The target was a phage head-tail joining family protein from Acinetobacter.

Target sequence: MQSGNLNQYIEVQQKMVEQKPDKTGDREEVWVNIFPIYGHITDSSIRDLIAAGKEQSAVACRILIRQSDVLPGTDWTKCRLVCDGLYYRIIRPLRDNKTGNEFLTLACEQGVYKWQDSN

Starting nanobody (VHH), numbered sequentially along the chain: QVQLVETGGGLVQPGGSLRLSCTASGFTFRKFNMNWVRQAPGKGLEWLSLIISNGGFTSYADSVKGRFTISRDNAKNTLYLQMNSLQPDDTAVYFCARGDEKGHSYGPESLAHWGQGTQVTVSS

Folding the sequences together gives this model.
């Protein structure tokens, strides 16, 4: 893994349930900004996707961030990432123990302009 | 412009509790994440807790997790810190602080606007 310049501005959002403003008693799921972070987004090549096997076929990019910038208590399974108008679904965090965990890589699906919840 | 004023500090015995308040003015409080930070005598700044703008997510440093509770009332432009099970090591000046809109919303070096602080002293 090549550590590049972390210069892309990323919003970390978490899904939450809030009561609608009209107070009808309805509740809706909304995405709320939790914290911003700088990172580096690298698209996966077709060769990388094949090497990862079929159970990893959804991984289309990796997002590198500095571990010390992550807000304590972040649950990545409840989060999505937003950068430059694209929404990224996080598949799973990847830790690199060879360097003492200075960086964290998030394996993500391809960024999309229109978010759709998954089942 | 941006003003943050902490109140509620004082002298308390070990095991006691205090509730700090921080009243905000000069900006749209409900749009910003808010933080508590402290500075013990002769020590550097220690970030303690963050609450997001709508109150739906909180984060705590390990040193205070389980004992301190951050909350906010956006209608009153007020941030709170409920401190329980206080020990002498909790003696410090406590500050509320706001990050900027673009980013670094926690960590003492990243916080742009600070209150004047309120003294908390835990002593028998």
């Amino acid at each position: 893994m090549q550590s590049g310049n972390l210069n892309q501005y990323i919003e970390v959002q978490q899904k939450m349930v809030e009561q609608k403003p009209d107070k009808t008693g309805d509740r809706e799921e909304v995405w709320v900004n939790i914290f911003p972070i700088y990172g580096h987004i690298t698209d996966s090549s077709i060769r990388d996707l094949i090497a990862a096997g079929k159970e990893q076929s959804a991984v289309a990019c990796r997002i590198l961030i500095r571990q010390s910038d992550v807000l304590p208590g972040t649950d990545w399974t409840k989060c999505r990432l937003v950068c430059d108008g694209l929404y990224y679904r996080i598949i799973r965090p990847l830790r690199d123990n060879k360097t003492g965990n200075e960086f964290l890589t998030l394996a993500c699906e391809q960024g999309v302009y229109k978010w759709q919840d998954s089942n | 412009q941006v003003q943050l004023v902490e109140t509620g500090g004082g002298l308390v015995q070990p095991g006691g509790s205090l509730r700090l308040s921080c009243t905000a003015s000069g900006f749209t409080f409900r749009k910003f994440n808010m933080n508590w930070v402290r500075q013990a005598p002769g020590k550097g700044l220690e970030w303690l807790s963050l609450i997001i703008s709508n109150g739906g997510f909180t984060s705590y440093a390990d040193s205070v997790k389980g004992r301190f509770t951050i909350s906010r009332d956006n209608a009153k432009n007020t941030l709170y810190l409920q401190m329980n099970s206080l020990q002498p090591d909790d003696t410090a000046v406590y500050f509320c602080a706001r990050g900027d809109e673009k980013g670094h919303s926690y960590g003492p070096e990243s916080l742009a606007h600070w209150g004047q602080g309120t003294q908390v002293t835990v002593s028998s």

All structures and binding outcomes were predicted from models of the target and binder together, and none was measured.

The first variant carried Y106L in CDR3 of the binder. Y106 had hydrogen-bonded to the backbone of target S68, D69 and V70 and lain against D69 through P72. Applied to the starting design, Y106L was predicted to disfavor binding. The variant could not be placed reliably on the target, plausibly because leucine lacked both the broad ring and the hydrogen-bonding group.

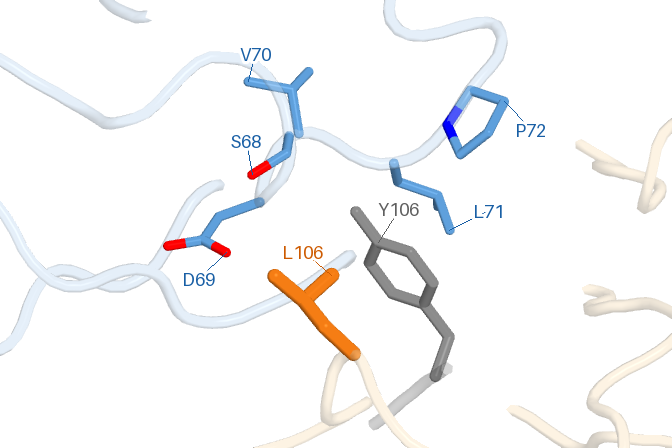
Y106L beside target S68 through P72, with the old side chain in gray, the new one in orange and target residues in blue. Here and below, any dashes link polar atoms that lie close in one sampled model; the description keeps to bonds found in a majority of the models.

I52L altered a CDR2 residue that rested on target M16 and I34. This mutation was expected to lower affinity for the target. No dependable binding mode emerged. Since the two side chains are isomers, the site probably depended on shape as well as hydrophobicity.

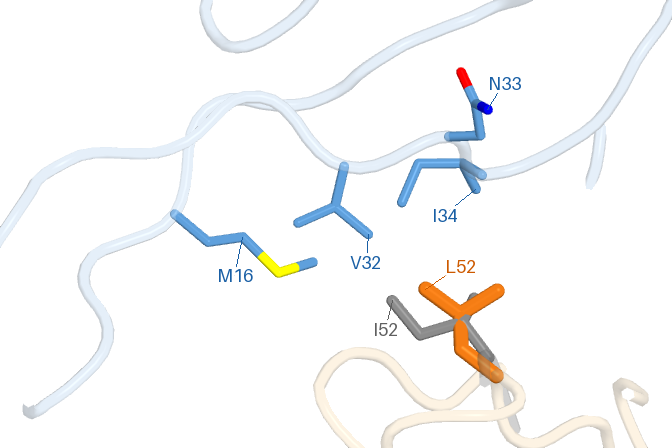
I52L near target M16, V32, N33 and I34.

S105I enlarged a CDR3 serine that only grazed target F35 and P36. Per the model, it probably lowered affinity. The binder's placement became uncertain, and a branched side chain may have been too bulky here.

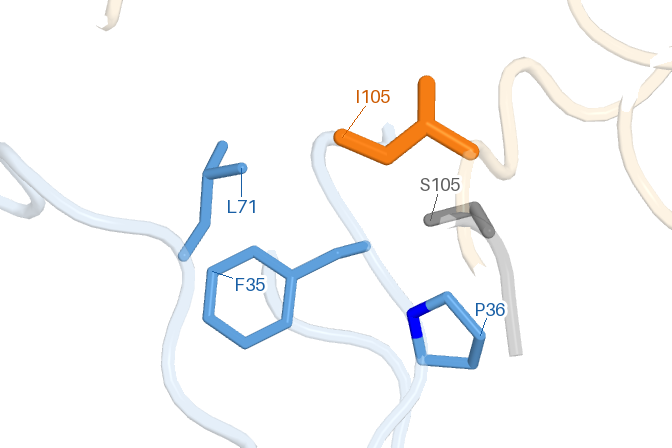
S105I near target F35, P36 and L71.

Y106W put a larger ring in place of the tyrosine that contacted target S68 through P72. The model indicated that it likely enhanced binding greatly, and this variant became the incumbent, the design on which further mutations were made. W106 lay against target D69 through P72, added F35 and kept a hydrogen bond to the D69 backbone. Nearby, binder H104 gained packing and a hydrogen bond with target E11, while binder K102 traded its backbone hydrogen bond to target Y9 for packing. The indole probably covered the hydrophobic surface more fully while still supplying a donor.

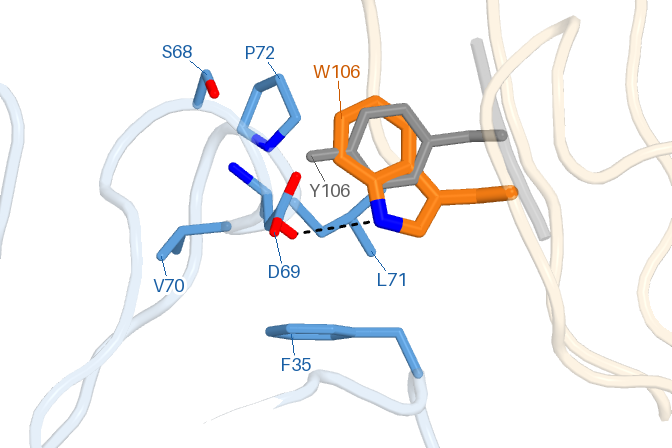
Y106W against target F35 and S68 through P72.

W106I removed that indole from target F35 and D69 through P72. The variant was predicted to be a far worse binder than the incumbent. It gave no credible complex, suggesting that a compact aliphatic group could not replace the ring and its hydrogen bond.

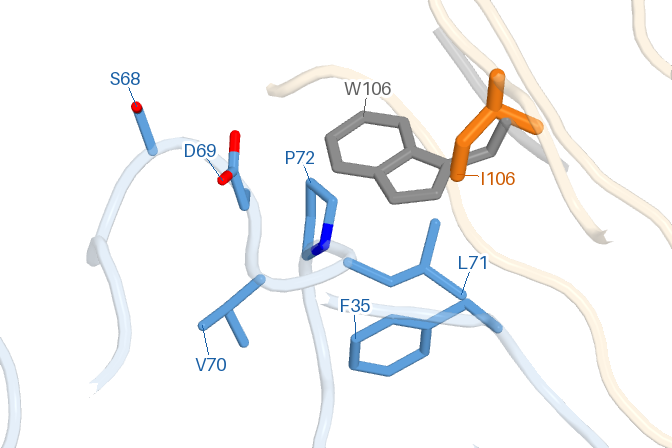
W106I, overlaid on the earlier design's pose, with target F35 and S68 through P72.

S59E changed a CDR2 serine that touched target L71 and hydrogen-bonded to the P72 backbone. Applied to the incumbent, it strongly disfavored binding in the model. No reliable pose was found. Glutamate cannot ordinarily donate to a backbone carbonyl, and its length and charge probably suited this loop poorly.

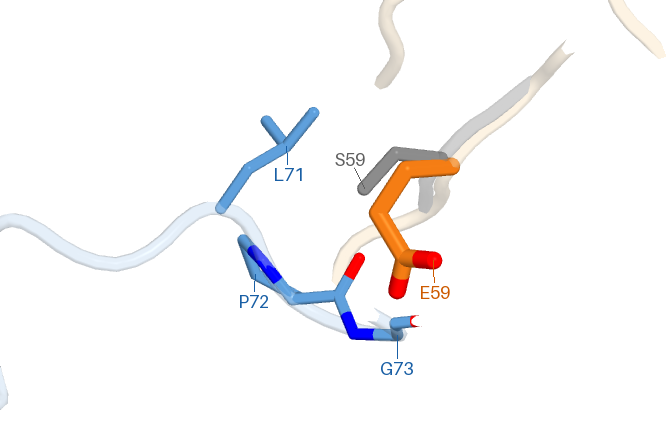
S59E, overlaid on the earlier design's pose, with target L71, P72 and G73.

F57L shrank a CDR2 side chain that contacted target Q14, M16, I34 and L71. It was expected to raise affinity and was carried forward. L57 retained only the M16 and I34 contacts. Binder K102 regained its backbone hydrogen bond to target Y9, and binder H104 lost its contacts with target E11 and F35. Leucine may have fitted more comfortably, although the contacts alone did not explain the gain.

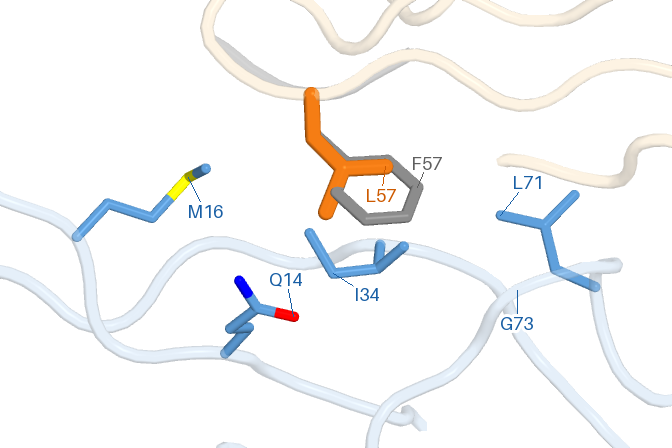
F57L among target Q14, M16, I34 and L71.

W106V placed a small branched residue where tryptophan spanned target F35 and D69 through P72. Per the model, it probably lowered affinity sharply. As with leucine and isoleucine, the complex was poorly defined, consistent with a need for a large ring bearing a donor.

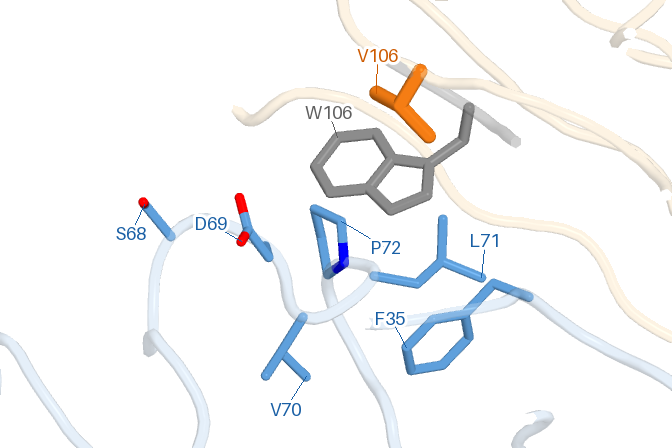
W106V, overlaid on the earlier design's pose, with target F35 and S68 through P72.

K102V replaced the CDR3 lysine that leaned on target Y9 and hydrogen-bonded to it through the binder backbone. According to the model, it likely diminished binding greatly. The binder found no convincing position. Valine may have lacked the reach to cover Y9, or its branching may have distorted CDR3.

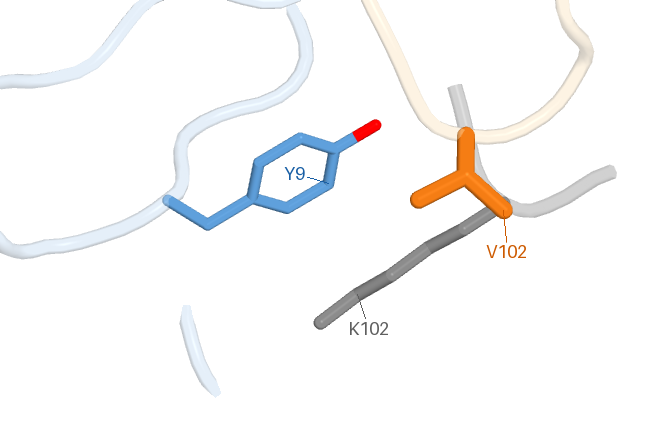
K102V beside target Y9.

G56L added a side chain to a CDR2 position that had only marginal contact with target M16. The variant was predicted to be a better binder than the incumbent and replaced it. L56 packed against M16, although the hydrogen bond from the binder K102 backbone to target Y9 was lost. Additional burial of the methionine probably outweighed that loss.

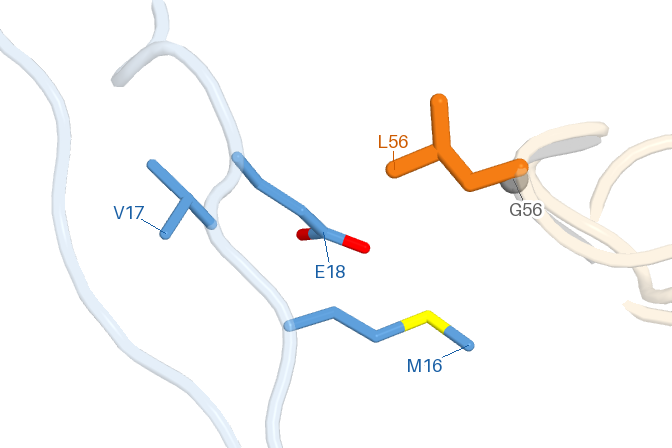
G56L near target M16, V17 and E18.

H104P changed a CDR3 histidine that now rested against target N33 and P36. Applied to the incumbent, it was computed to be roughly binding-neutral and was not retained. P104 only brushed target P36 and Y38. The backbone of binder G103 gained a hydrogen bond to target Y9, while binder W106 lost contact with target F35. These changes may have offset one another.

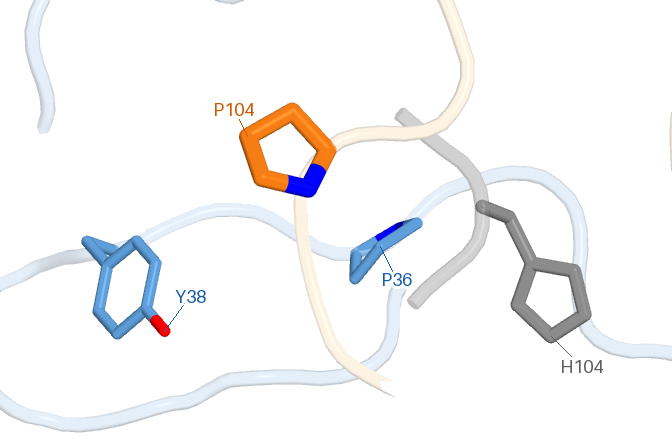
H104P near target P36 and Y38, with the old binder overlaid on the new pose.

L57H introduced a polar ring where the CDR2 leucine met target M16 and I34. It was expected to lower affinity. H57 touched the same residues, but binder L56 lost contact with target M16, as did binder H104 with target N33. Imidazole was probably a poorer match for this nonpolar patch and may have disturbed its neighbor.

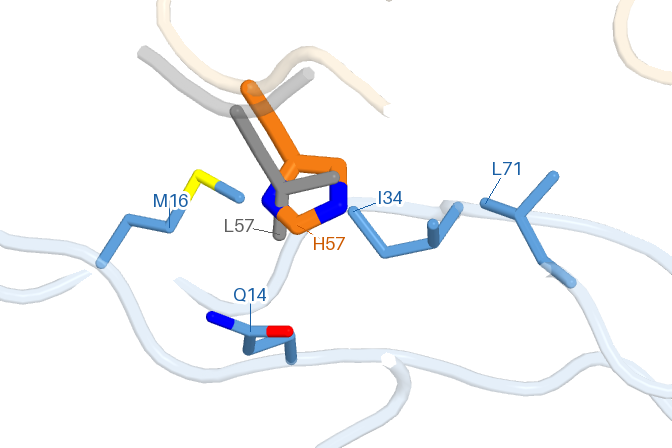
L57H among target Q14, M16, I34 and L71.

N33M in the binder replaced the CDR1 asparagine that hydrogen-bonded to the backbone of target I34. Per the model, it probably lowered affinity substantially. No trustworthy complex resulted. Methionine lacks the amide, and likely left the backbone of this target strand without its polar partner.

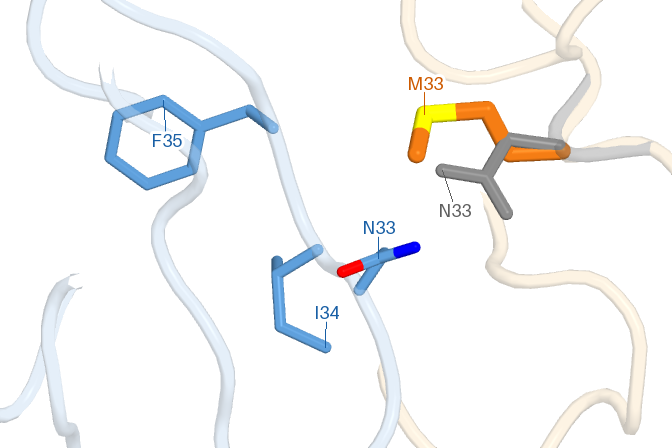
Binder N33M, overlaid on the earlier design's pose, with target N33, I34 and F35.

N33Y exchanged the same binder asparagine, partner to the target I34 backbone, for an aromatic residue. The model suggested that it likely diminished binding severely. The pose was again unresolved. Although tyrosine can form hydrogen bonds, its hydroxyl probably lay too far out to substitute for the short amide.

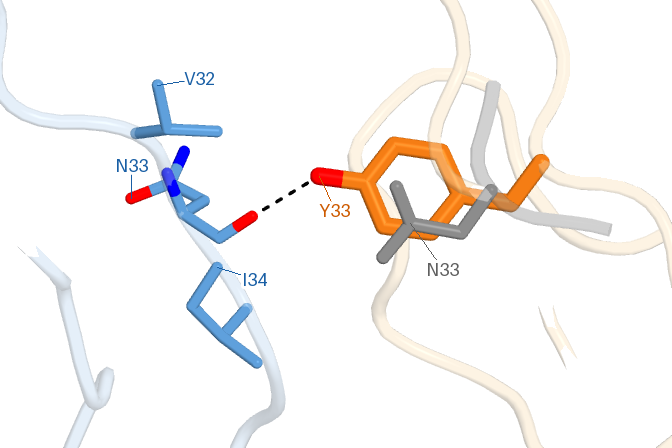
Binder N33Y near target V32, N33 and I34.

L57Y placed a phenol ring at the CDR2 position contacting target M16 and I34. The variant was predicted to bind far worse than the incumbent. Y57 kept both contacts and also reached target Q14 and L71, as phenylalanine had, so lost contacts did not explain the result. Leucine outranked every ring tried here, which suggested a cost from ring shape, perhaps compounded by partial burial of the hydroxyl.

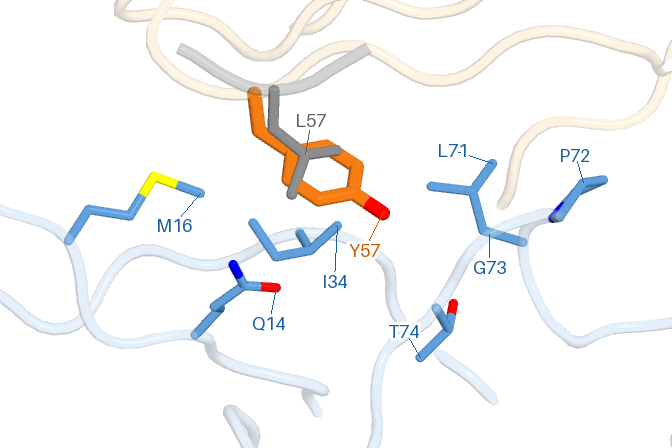
L57Y among target Q14, M16, I34 and L71 through T74.

W106Y restored the starting CDR3 residue where tryptophan covered target F35 and D69 through P72. Applied to the incumbent, it was predicted to disfavor binding. Y106 hydrogen-bonded to the backbone of target D69, V70 and L71 but packed only against F35 and L71. The indole's broader coverage appeared to be worth more than the added hydrogen bonds.

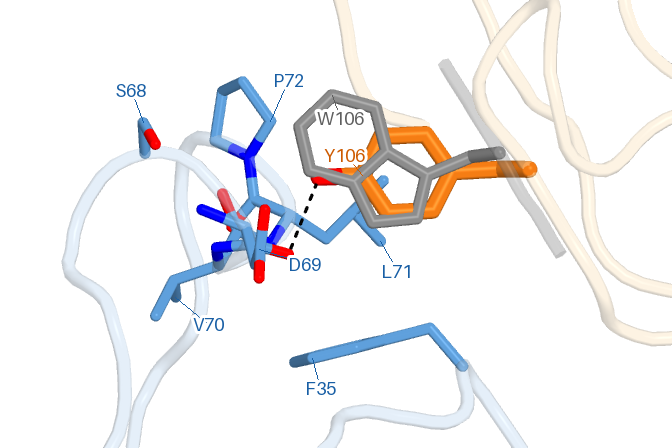
W106Y against target F35 and S68 through P72.

S105L enlarged the CDR3 serine that lay at the edge of target P36. It was expected to lower affinity markedly. The model gave no reliable arrangement of the two proteins. Together with S105I, this suggested that a small or polar residue was needed here, perhaps to shape the loop beside binder W106.

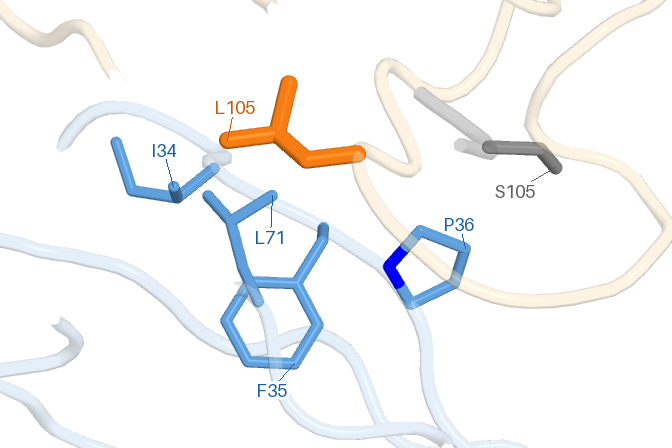
S105L, overlaid on the earlier design's pose, with target I34, F35, P36 and L71.

S59W put a bulky ring in place of the CDR2 serine that touched target L71 and bonded to the P72 backbone. Per the model, it probably lowered affinity greatly. W59 contacted target I34 and L71 but lacked the hydrogen bond. Binder L50 lost contact with target L71, and binder I52 and L57 with target I34, although binder H104 gained contact with I34. The indole probably displaced neighbors that had fitted better.

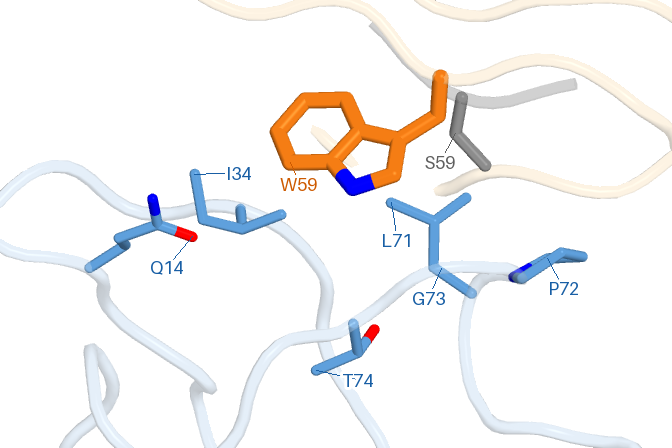
S59W among target Q14, I34 and L71 through T74.

The best design overall combined Y106W, F57L and G56L. It was predicted to bind far better than the starting nanobody, and its interface was modeled with confidence.

Final sequence: QVQLVETGGGLVQPGGSLRLSCTASGFTFRKFNMNWVRQAPGKGLEWLSLIISNGLLTSYADSVKGRFTISRDNAKNTLYLQMNSLQPDDTAVYFCARGDEKGHSWGPESLAHWGQGTQVTVSS

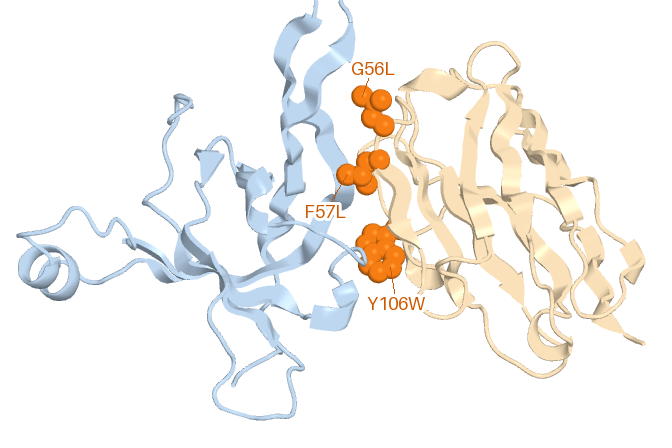
The final complex, with the target in pale blue, the binder in pale orange and side chains that differ from the start as orange spheres.

Taken together, the predictions favored a binder that covered two largely hydrophobic target surfaces and hydrogen-bonded to the adjacent backbone. Target F35 and D69 through P72 were best served by tryptophan at binder position 106, with framework W47 and CDR2 L50 also meeting target L71. Target M16 and I34 were best covered by aliphatic CDR2 residues, with isoleucine at 52 and leucine at 56 and 57. Short polar side chains were preferred at binder N33 and S59, which bonded to the backbone of target I34 and P72, respectively. Binder N54 bonded to target E18 but, like W47 and L50, was not varied.

In CDR3, the predictions favored keeping K102 beside target Y9 and serine at 105, whereas position 104 tolerated proline. They argued against aliphatic residues at binder position 106, aromatic rings at 57, bulky hydrophobic residues at 105 and larger replacements at 33 or 59, even where a larger side chain reached more of the target.